User: What surface does this nanobody cover on its target, a UTRA domain-containing protein from Eubacteriales?

Target: MEQGNRYILRDMERFEPITATLESRKFRSEYRVLDMEVTESNRYISQKLKIPIASRIFYFRKLRLVDGVPKSIEKTYILYDKVKGVESADLGKQSFYKTLQEMFGYVTRRSEEEILIVAAGEKEKELLGCGDGELMMIKGITYKEEPEPFEYFEIVAVSDLYEFRSVTRL

Starting nanobody: EVQLVESGGGLVQAGGSLRLSCAASGFTGPIYLEGWYRQAPGKQRVVVASIISSGITYYPDSVKGRFTISRDNAKNTVYLQMNSLKPEDTAVYYCAKGVRSGRKLFHWGQGTQVTVSS

A model of the two together, with the target as the first chain:
């Protein structure tokens, strides 16, 4: 039985939405949008997106369910000027990246991700039904052709949602 | 010992309604998820409704607007109200309850038959 690393920082040369990963493993994935707003960036988000503090950003948070069972909480932050009108879309219908392609023609090129193990907070316990155990957290910045960040996202997932495989060359 | 017992199934004409009940006993900790699943002959078991402890519900498009999950915590019972039933809703319906931790995270009932005649 293979034991995965708790923290994997990898430079992904190929970007694949989590929905496509779940489909290749014969899971049906559904979404429930928890909240969404146009708001102002704080210092942390501004640093991630490389934008001025208090910039107008689009934020939404969704629950991913597999076979009716909550598996992850997913948050997205994007400069609002890049996605004006996205708030009118049904963001629970499909992966966010498919919506971006359909509405704006956007294609993400790469992402930089950090994977961590975190303790479940009370909101995560309530939404995910996890006990006092640990959750996998994925933080990432996605990019289009341009060098500046396009999106900052956070995913907090139950431990059995993702499977990672890598080949290490020595 | 955890037990889940479904009731309320039966034969009903298309357009009719049924209310399924699932009584639970033997749980020693909080139940975070309650759900109804169905399995038609020759097909996989699929979810038709779920509710988590915060009250957030989920329904697939095939039943949305027709089926409603609810719970009565005083009776340890979860319900599925099924309206506007169609022949394609014919299946064995199972309740399921998920717990927050432990070796067995999901518990299933024995199932109750629902048959919708045209």
């Amino acid at each position: 039985m293979e034991q995965g690393n708790r923290y994997i920082l990898r430079d992904m040369e190929r970007f694949e939405p989590i929905t496509a990963t779940l489909e290749s493993r014969k899971f049906r994935s559904e979404y429930r949008v928890l909240d969404m707003e146009v708001t102002e960036s704080n210092r942390y988000i501004s640093q991630k997106l490389k934008i001025p503090i208090a910039s107008r950003i689009f934020y939404f948070r969704k629950l991913r369910l597999v076979d009716g069972v909550p598996k992850s909480i997913e948050k997205t932050y994007i400069l609002y000027d890049k996605v004006k009108g996205v708030e009118s879309a049904d963001l629970g219908k499909q992966s966010f990246y498919k919506t971006l392609q359909e509405m704006f023609g956007y294609v993400t090129r790469r992402s930089e991700e950090e994977i961590l193990i975190v303790a479940a907070g009370e909101k995560e316990k309530e939404l995910l039904g996890c006990g006092d155990g640990e959750l996998m957290m994925i933080k990432g910045i996605t990019y289009k052709e341009e060098p500046e960040p396009f999106e900052y996202f956070e995913i907090v997932a139950v431990s059995d949602l993702y499977e990672f495989r890598s080949v290490t060359r020595l | 010992e955890v037990q889940l017992v479904e009731s309320g199934g039966g034969l009903v004409q298309a357009g009719g309604s049924l209310r399924l009940s699932c009584a639970a006993s033997g749980f020693t900790g909080p139940i975070y998820l309650e759900g109804w699943y169905r399995q038609a002959p020759g097909k996989q078991r699929v979810v038709v409704a779920s509710i988590i402890s915060s009250g957030i519900t989920y329904y697939p498009d095939s039943v949305k607007g027709r089926f409603t999950i609810s719970r009565d915590n005083a009776k340890n019972t979860v319900y599925l109200q099924m309206n506007s039933l169609k022949p394609e809703d014919t299946a064995v319906y199972y309740c399921a309850k998920g717990v927050r931790s432990g070796r067995k995270l999901f518990h299933w009932g024995q199932g109750t038959q629902v048959t919708v005649s045209s």

Reply: It covers a patch of strands bearing Glu30, Arg32, Leu65, Val69 and Pro70, the loop at Asp67 and Gly68, and a helix end running from Glu126 into the loop at Gly129. All structures and outcomes here are computed predictions that no measurement has verified. Numbering is sequential along each chain, with no antibody scheme.

User: Which way does affinity move if the binder's serine 54 goes to alanine and arginine 100 to tyrosine?

Reply: Downward, by prediction. In the parent sequence, the best design so far, Ser54 in CDR2 touches target Glu126, and Arg100 in CDR3 touches target Gly129. The variant has no reliable placement, and this round cannot separate the swaps.

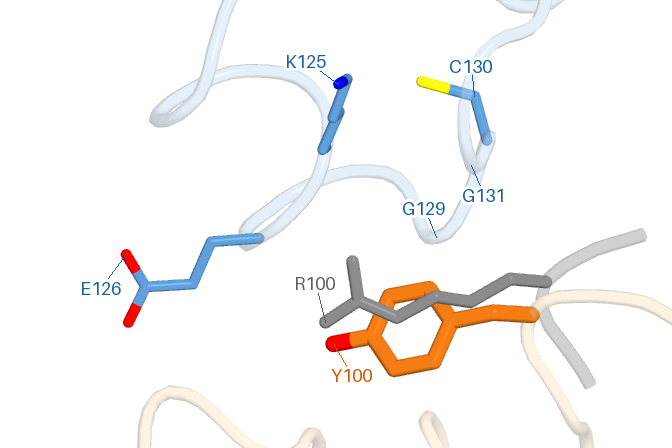
Arginine 100 to tyrosine near target Glu126 and Gly129, with the old side chain gray, the new one orange and target residues blue. Only one of the repeated predictions is pictured each time, with dashes for its possible hydrogen bonds; only those that persist from model to model count as bonds in the text.

User: Will threonine 57 to valine with arginine 100 to lysine let the binder engage more strongly?

Reply: No, less strongly, the prediction says. Thr57 in CDR2 hydrogen-bonds to target Arg32 through its own backbone. Valine keeps that backbone and lysine keeps the charge at 100, so the old contacts don't explain why the binding position becomes uncertain.

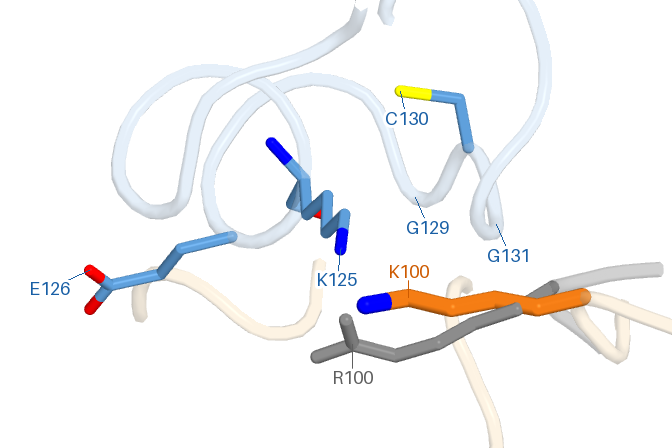
Arginine 100 to lysine, overlaid on the parent pose near target Gly129.

User: In your view, does tyrosine 58 to glycine push affinity up or down?

Reply: Down, as modelled. This CDR2 ring lies against target Glu30 and Leu65. Glycine removes that surface and loosens the backbone, either of which may explain why no convincing complex emerges.

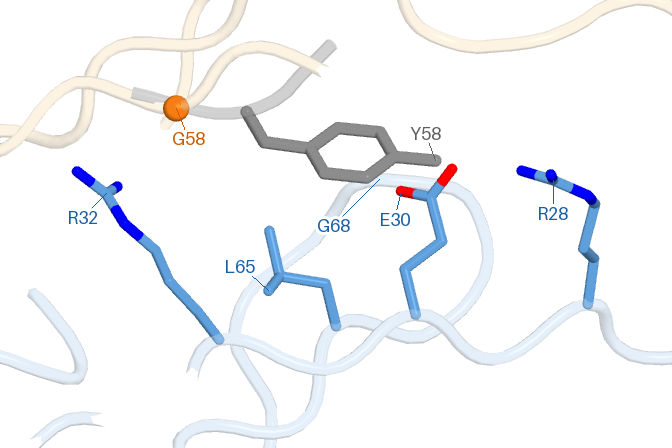
Tyrosine 58 to glycine beside target Glu30 and Leu65.

User: If we swap serine 54 to lysine, does the binder hold on any differently?

Reply: Yes, it is predicted to lose hold. Serine's neighbor, target Glu126, might seem a natural partner for lysine, yet the variant finds no dependable fit. A long side chain may suit this helix end poorly.

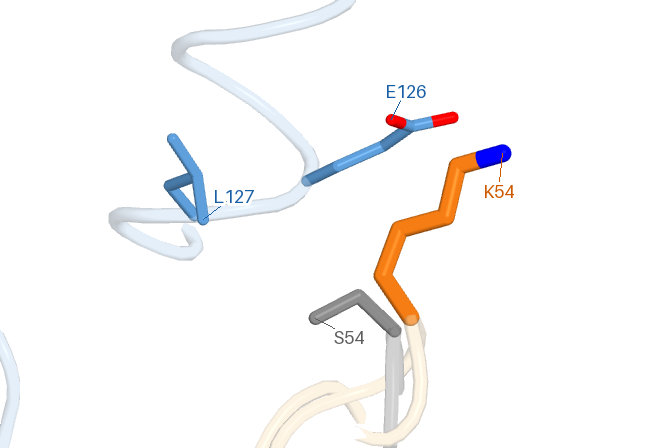
Serine 54 to lysine near target Glu126 and Leu127.

User: Predict how leucine 33 to arginine shifts affinity.

Reply: Downward; computed affinity drops. Leu33 in CDR1 rests on target Val69, while arginine's contacts are unresolved. Putting a charge against that hydrophobic side chain is probably costly.

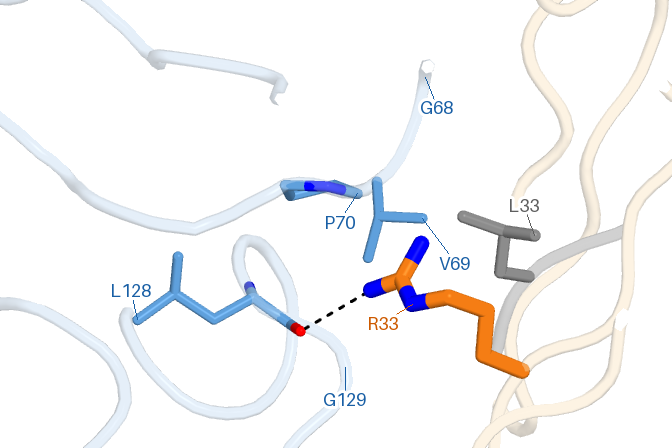
Leucine 33 to arginine beside target Val69 and Pro70.

User: Assume threonine 57 goes to tyrosine. Is binding predicted to drop?

Reply: Yes, it is predicted to drop. The variant cannot be placed with confidence. Since Thr57 bonds to target Arg32 through its backbone, the side chain may matter indirectly, by shaping CDR2.

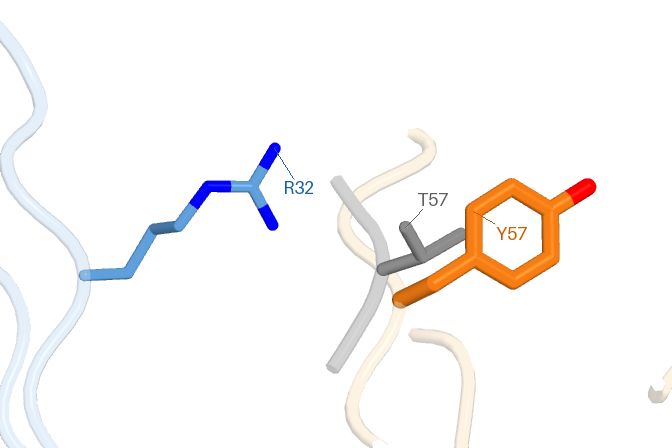
Threonine 57 to tyrosine near target Arg32.

User: Where does affinity go with the binder's tyrosine 32 changed to glutamate?

Reply: Downward, in the prediction. This CDR1 ring covers target Leu128 and Gly129, an uncharged surface that plausibly offers a carboxylate little in return for shedding water. No clear bound arrangement remains.

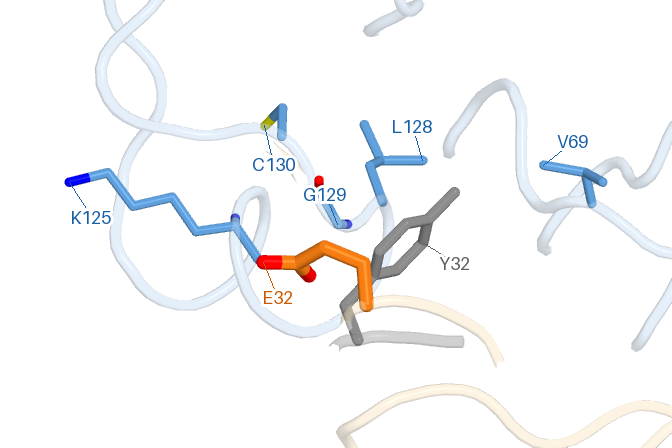
Tyrosine 32 to glutamate, overlaid on the parent pose near target Leu128 and Gly129.

User: Will leucine 33 to isoleucine plus threonine 57 to glutamine strengthen engagement?

Reply: No, weaker binding is expected. The original residues meet target Val69 and Arg32 respectively, and the variant's placement is uncertain. Both swaps alter branching next to the backbone, and either could be responsible. The starting design remains the parent sequence.

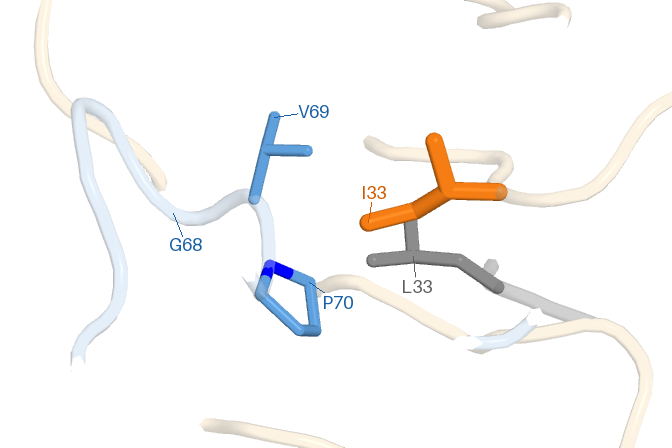
Leucine 33 to isoleucine beside target Val69.

User: Would you say lysine 104 to arginine pushes affinity up or down?

Reply: Up, as computed. Lys104 in CDR3 has no lasting contact, whereas arginine hydrogen-bonds to the backbones of target Pro70 and Leu128 and lies against Gly129. Its broad guanidinium group can bridge strand and helix, apparently outweighing the like charge of nearby target Lys71. Binder Tyr32 also gains contact with target Leu127. Arg104 joins the parent sequence.

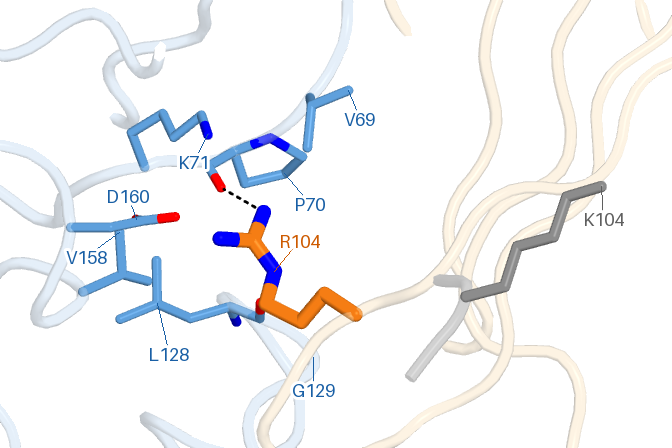
Lysine 104 to arginine near target Pro70, Lys71 and Leu128, with the old binder overlaid on the new pose.

User: On this parent sequence, does serine 54 to lysine change the hold?

Reply: Yes, the predicted hold is far weaker. Serine's contact with target Glu126 again gives way to an unresolved complex, suggesting that lysine fits poorly here with or without Arg104.

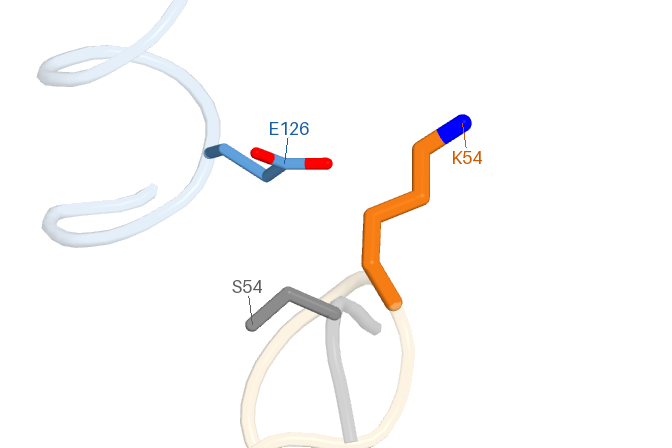
Serine 54 to lysine beside target Glu126.

User: Predict the shift for arginine 100 to tyrosine alone.

Reply: Upward; modelled affinity rises. Arginine touches target Gly129, while tyrosine lies along Cys130 and Gly131, where exposed loop backbone may suit a flat ring. Binder Ser53 gains a hydrogen bond to the backbone of target Glu126, and binder Trp108 meets target Met1, though binder Tyr32 loses target Pro70 and Leu127. Tyr100 is carried forward. The first round's loss may therefore reflect Ala54 or the absence of Arg104.

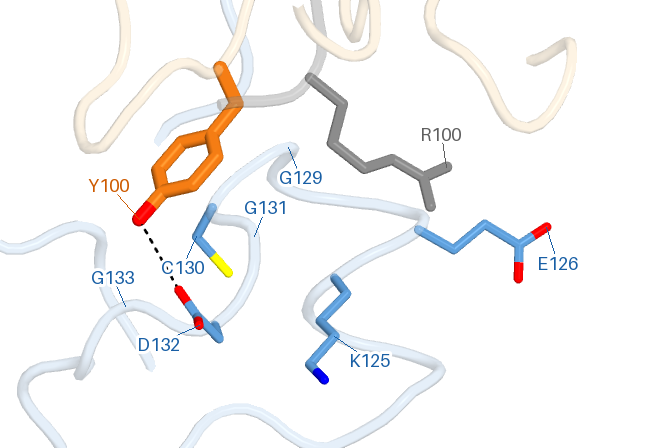
Arginine 100 to tyrosine along target Gly129, Cys130 and Gly131.

User: Suppose we change isoleucine 52 to phenylalanine and serine 53 to asparagine. Does predicted binding drop?

Reply: Yes, it is predicted to fall sharply. In CDR2, Ile52 nestles against target Pro70 and Leu127, and Ser53 bonds to the backbone of target Glu126. Either larger replacement could crowd this spot, but there is no trustworthy pose to confirm it.

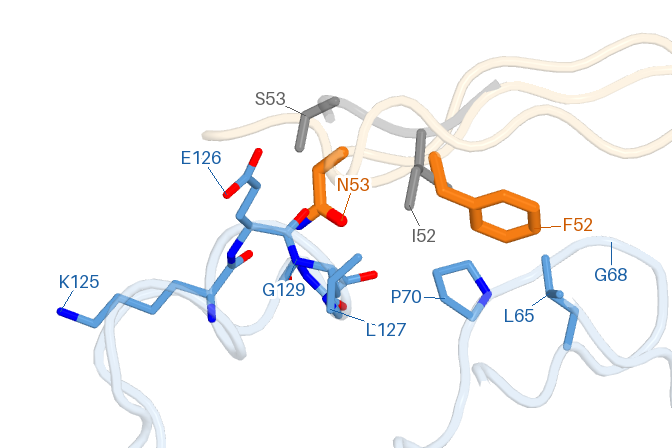
Isoleucine 52 to phenylalanine and serine 53 to asparagine, overlaid on the parent pose near target Pro70, Glu126 and Leu127.

User: Which way does affinity move with tyrosine 32 to glutamine and serine 53 to lysine?

Reply: Far downward, by prediction. The swaps remove a ring touching target Gly129 and a small hydrogen-bonding partner of target Glu126. The new contacts are uncertain, and neither swap can be singled out.

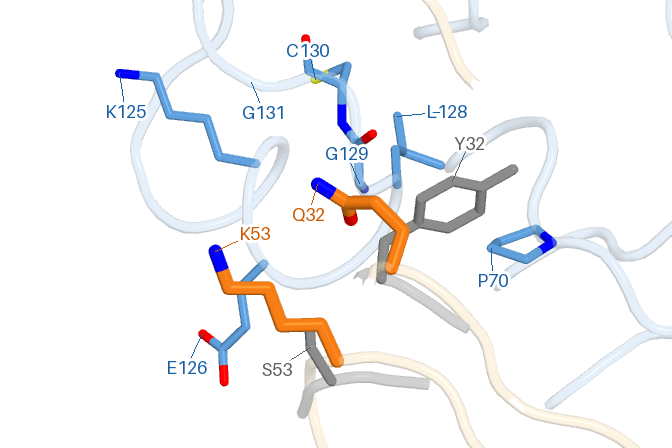
Tyrosine 32 to glutamine and serine 53 to lysine, overlaid on the parent pose near target Glu126 and Gly129.

User: Will tyrosine 58 to lysine with arginine 104 to lysine make engagement stronger?

Reply: No, it is expected to be much weaker. Tyr58 contacts target Glu30, and Arg104 reaches target Pro70, Gly129 and Val158, while the double variant has no settled position. Earlier rounds suggest both residues matter, but their shares here are unknown.

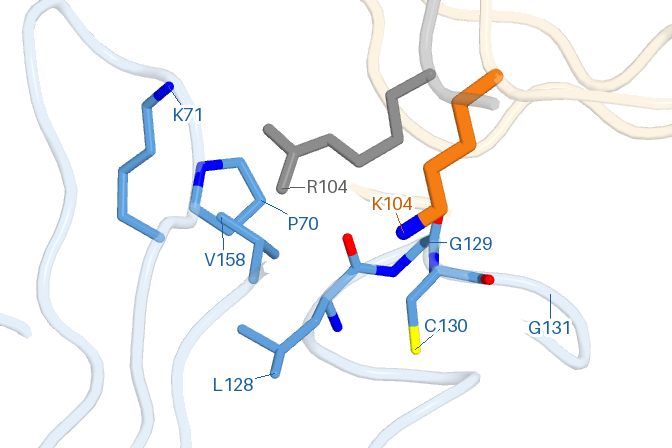
Arginine 104 to lysine, overlaid on the parent pose near target Pro70, Gly129 and Val158.

User: Does phenylalanine 106 to leucine push affinity up or down?

Reply: Neither, it seems from the prediction. Phe106 in CDR3 touches target Met1 and Val69; leucine makes no consistent contact, while binder Tyr100 gains a hydrogen bond to the backbone of target Gly133. The ring may be dispensable, or its loss offset. The parent sequence keeps Phe106.

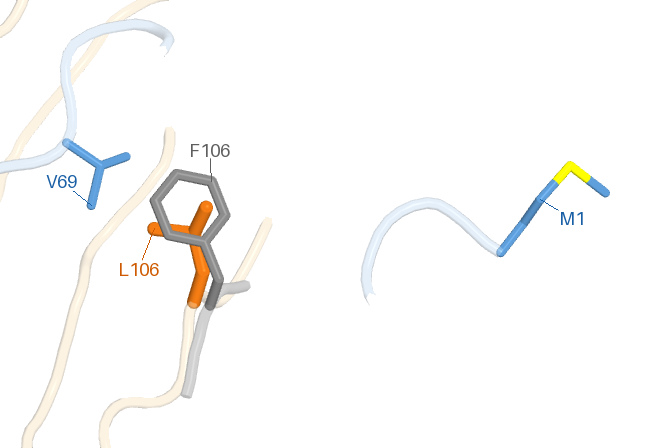
Phenylalanine 106 to leucine near target Met1 and Val69.

User: If we swap leucine 33 to tyrosine and glycine 102 to proline, is the hold any different?

Reply: Yes, it is predicted to hold better. Tyr33 keeps leucine's contact with target Val69. Gly102 has no regular partner, whereas proline meets target Gly133 and may stiffen CDR3. Binder Tyr32 regains target Leu127 and Leu128, including a hydrogen bond to the Leu127 backbone. In exchange, binder Tyr37, Val47 and Ile52 lose contacts with target Asp67, Gly68 and Leu127 respectively. Both swaps are kept, though neither can be credited alone.

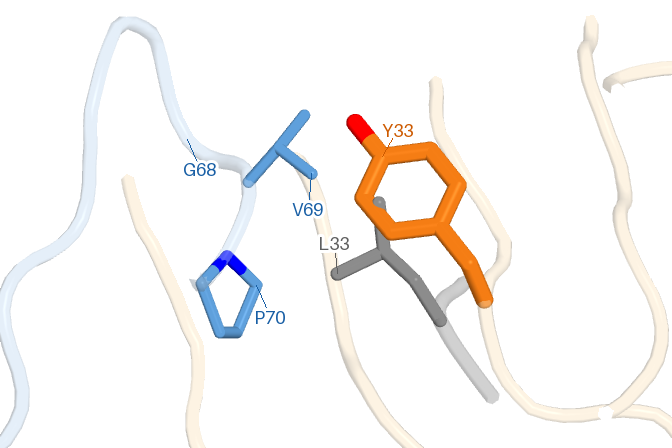
Leucine 33 to tyrosine beside target Gly68, Val69 and Pro70.

User: Which design is best overall?

Reply: The one carrying Tyr33, Tyr100, Pro102 and Arg104. It is predicted to bind far better than the start, with moderate confidence in its interface.

Final nanobody: EVQLVESGGGLVQAGGSLRLSCAASGFTGPIYYEGWYRQAPGKQRVVVASIISSGITYYPDSVKGRFTISRDNAKNTVYLQMNSLKPEDTAVYYCAKGVYSPRRLFHWGQGTQVTVSS

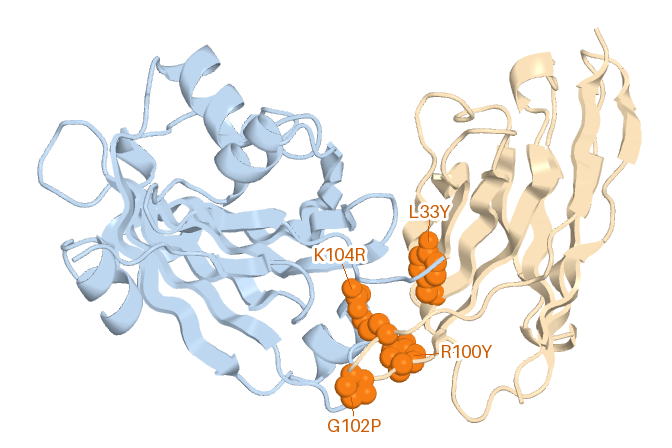
The whole final complex, with the target pale blue, the binder pale orange and side chains that differ from the start as orange spheres.

User: What does this target want from a binder?

Reply: The predictions favor side chains that cover or hydrogen-bond to its exposed backbone. In CDR3, that means arginine at 104 bridging target Pro70 and Leu128, and tyrosine at 100 by the helix end. In CDR1, they favor tyrosine at 32 over target Leu127 to Gly129, and an uncharged residue at 33 against target Val69, with tyrosine doing best when paired with proline at 102.

In CDR2, they favor keeping Ile52, small serines at 53 and 54, Thr57 and the ring of Tyr58, although the evidence for 52 and 53 comes only from paired swaps. Position 106 tolerates leucine. They disfavor glutamate at 32, arginine at 33, lysine at 54, glycine at 58 and added bulk at the CDR2 positions tried.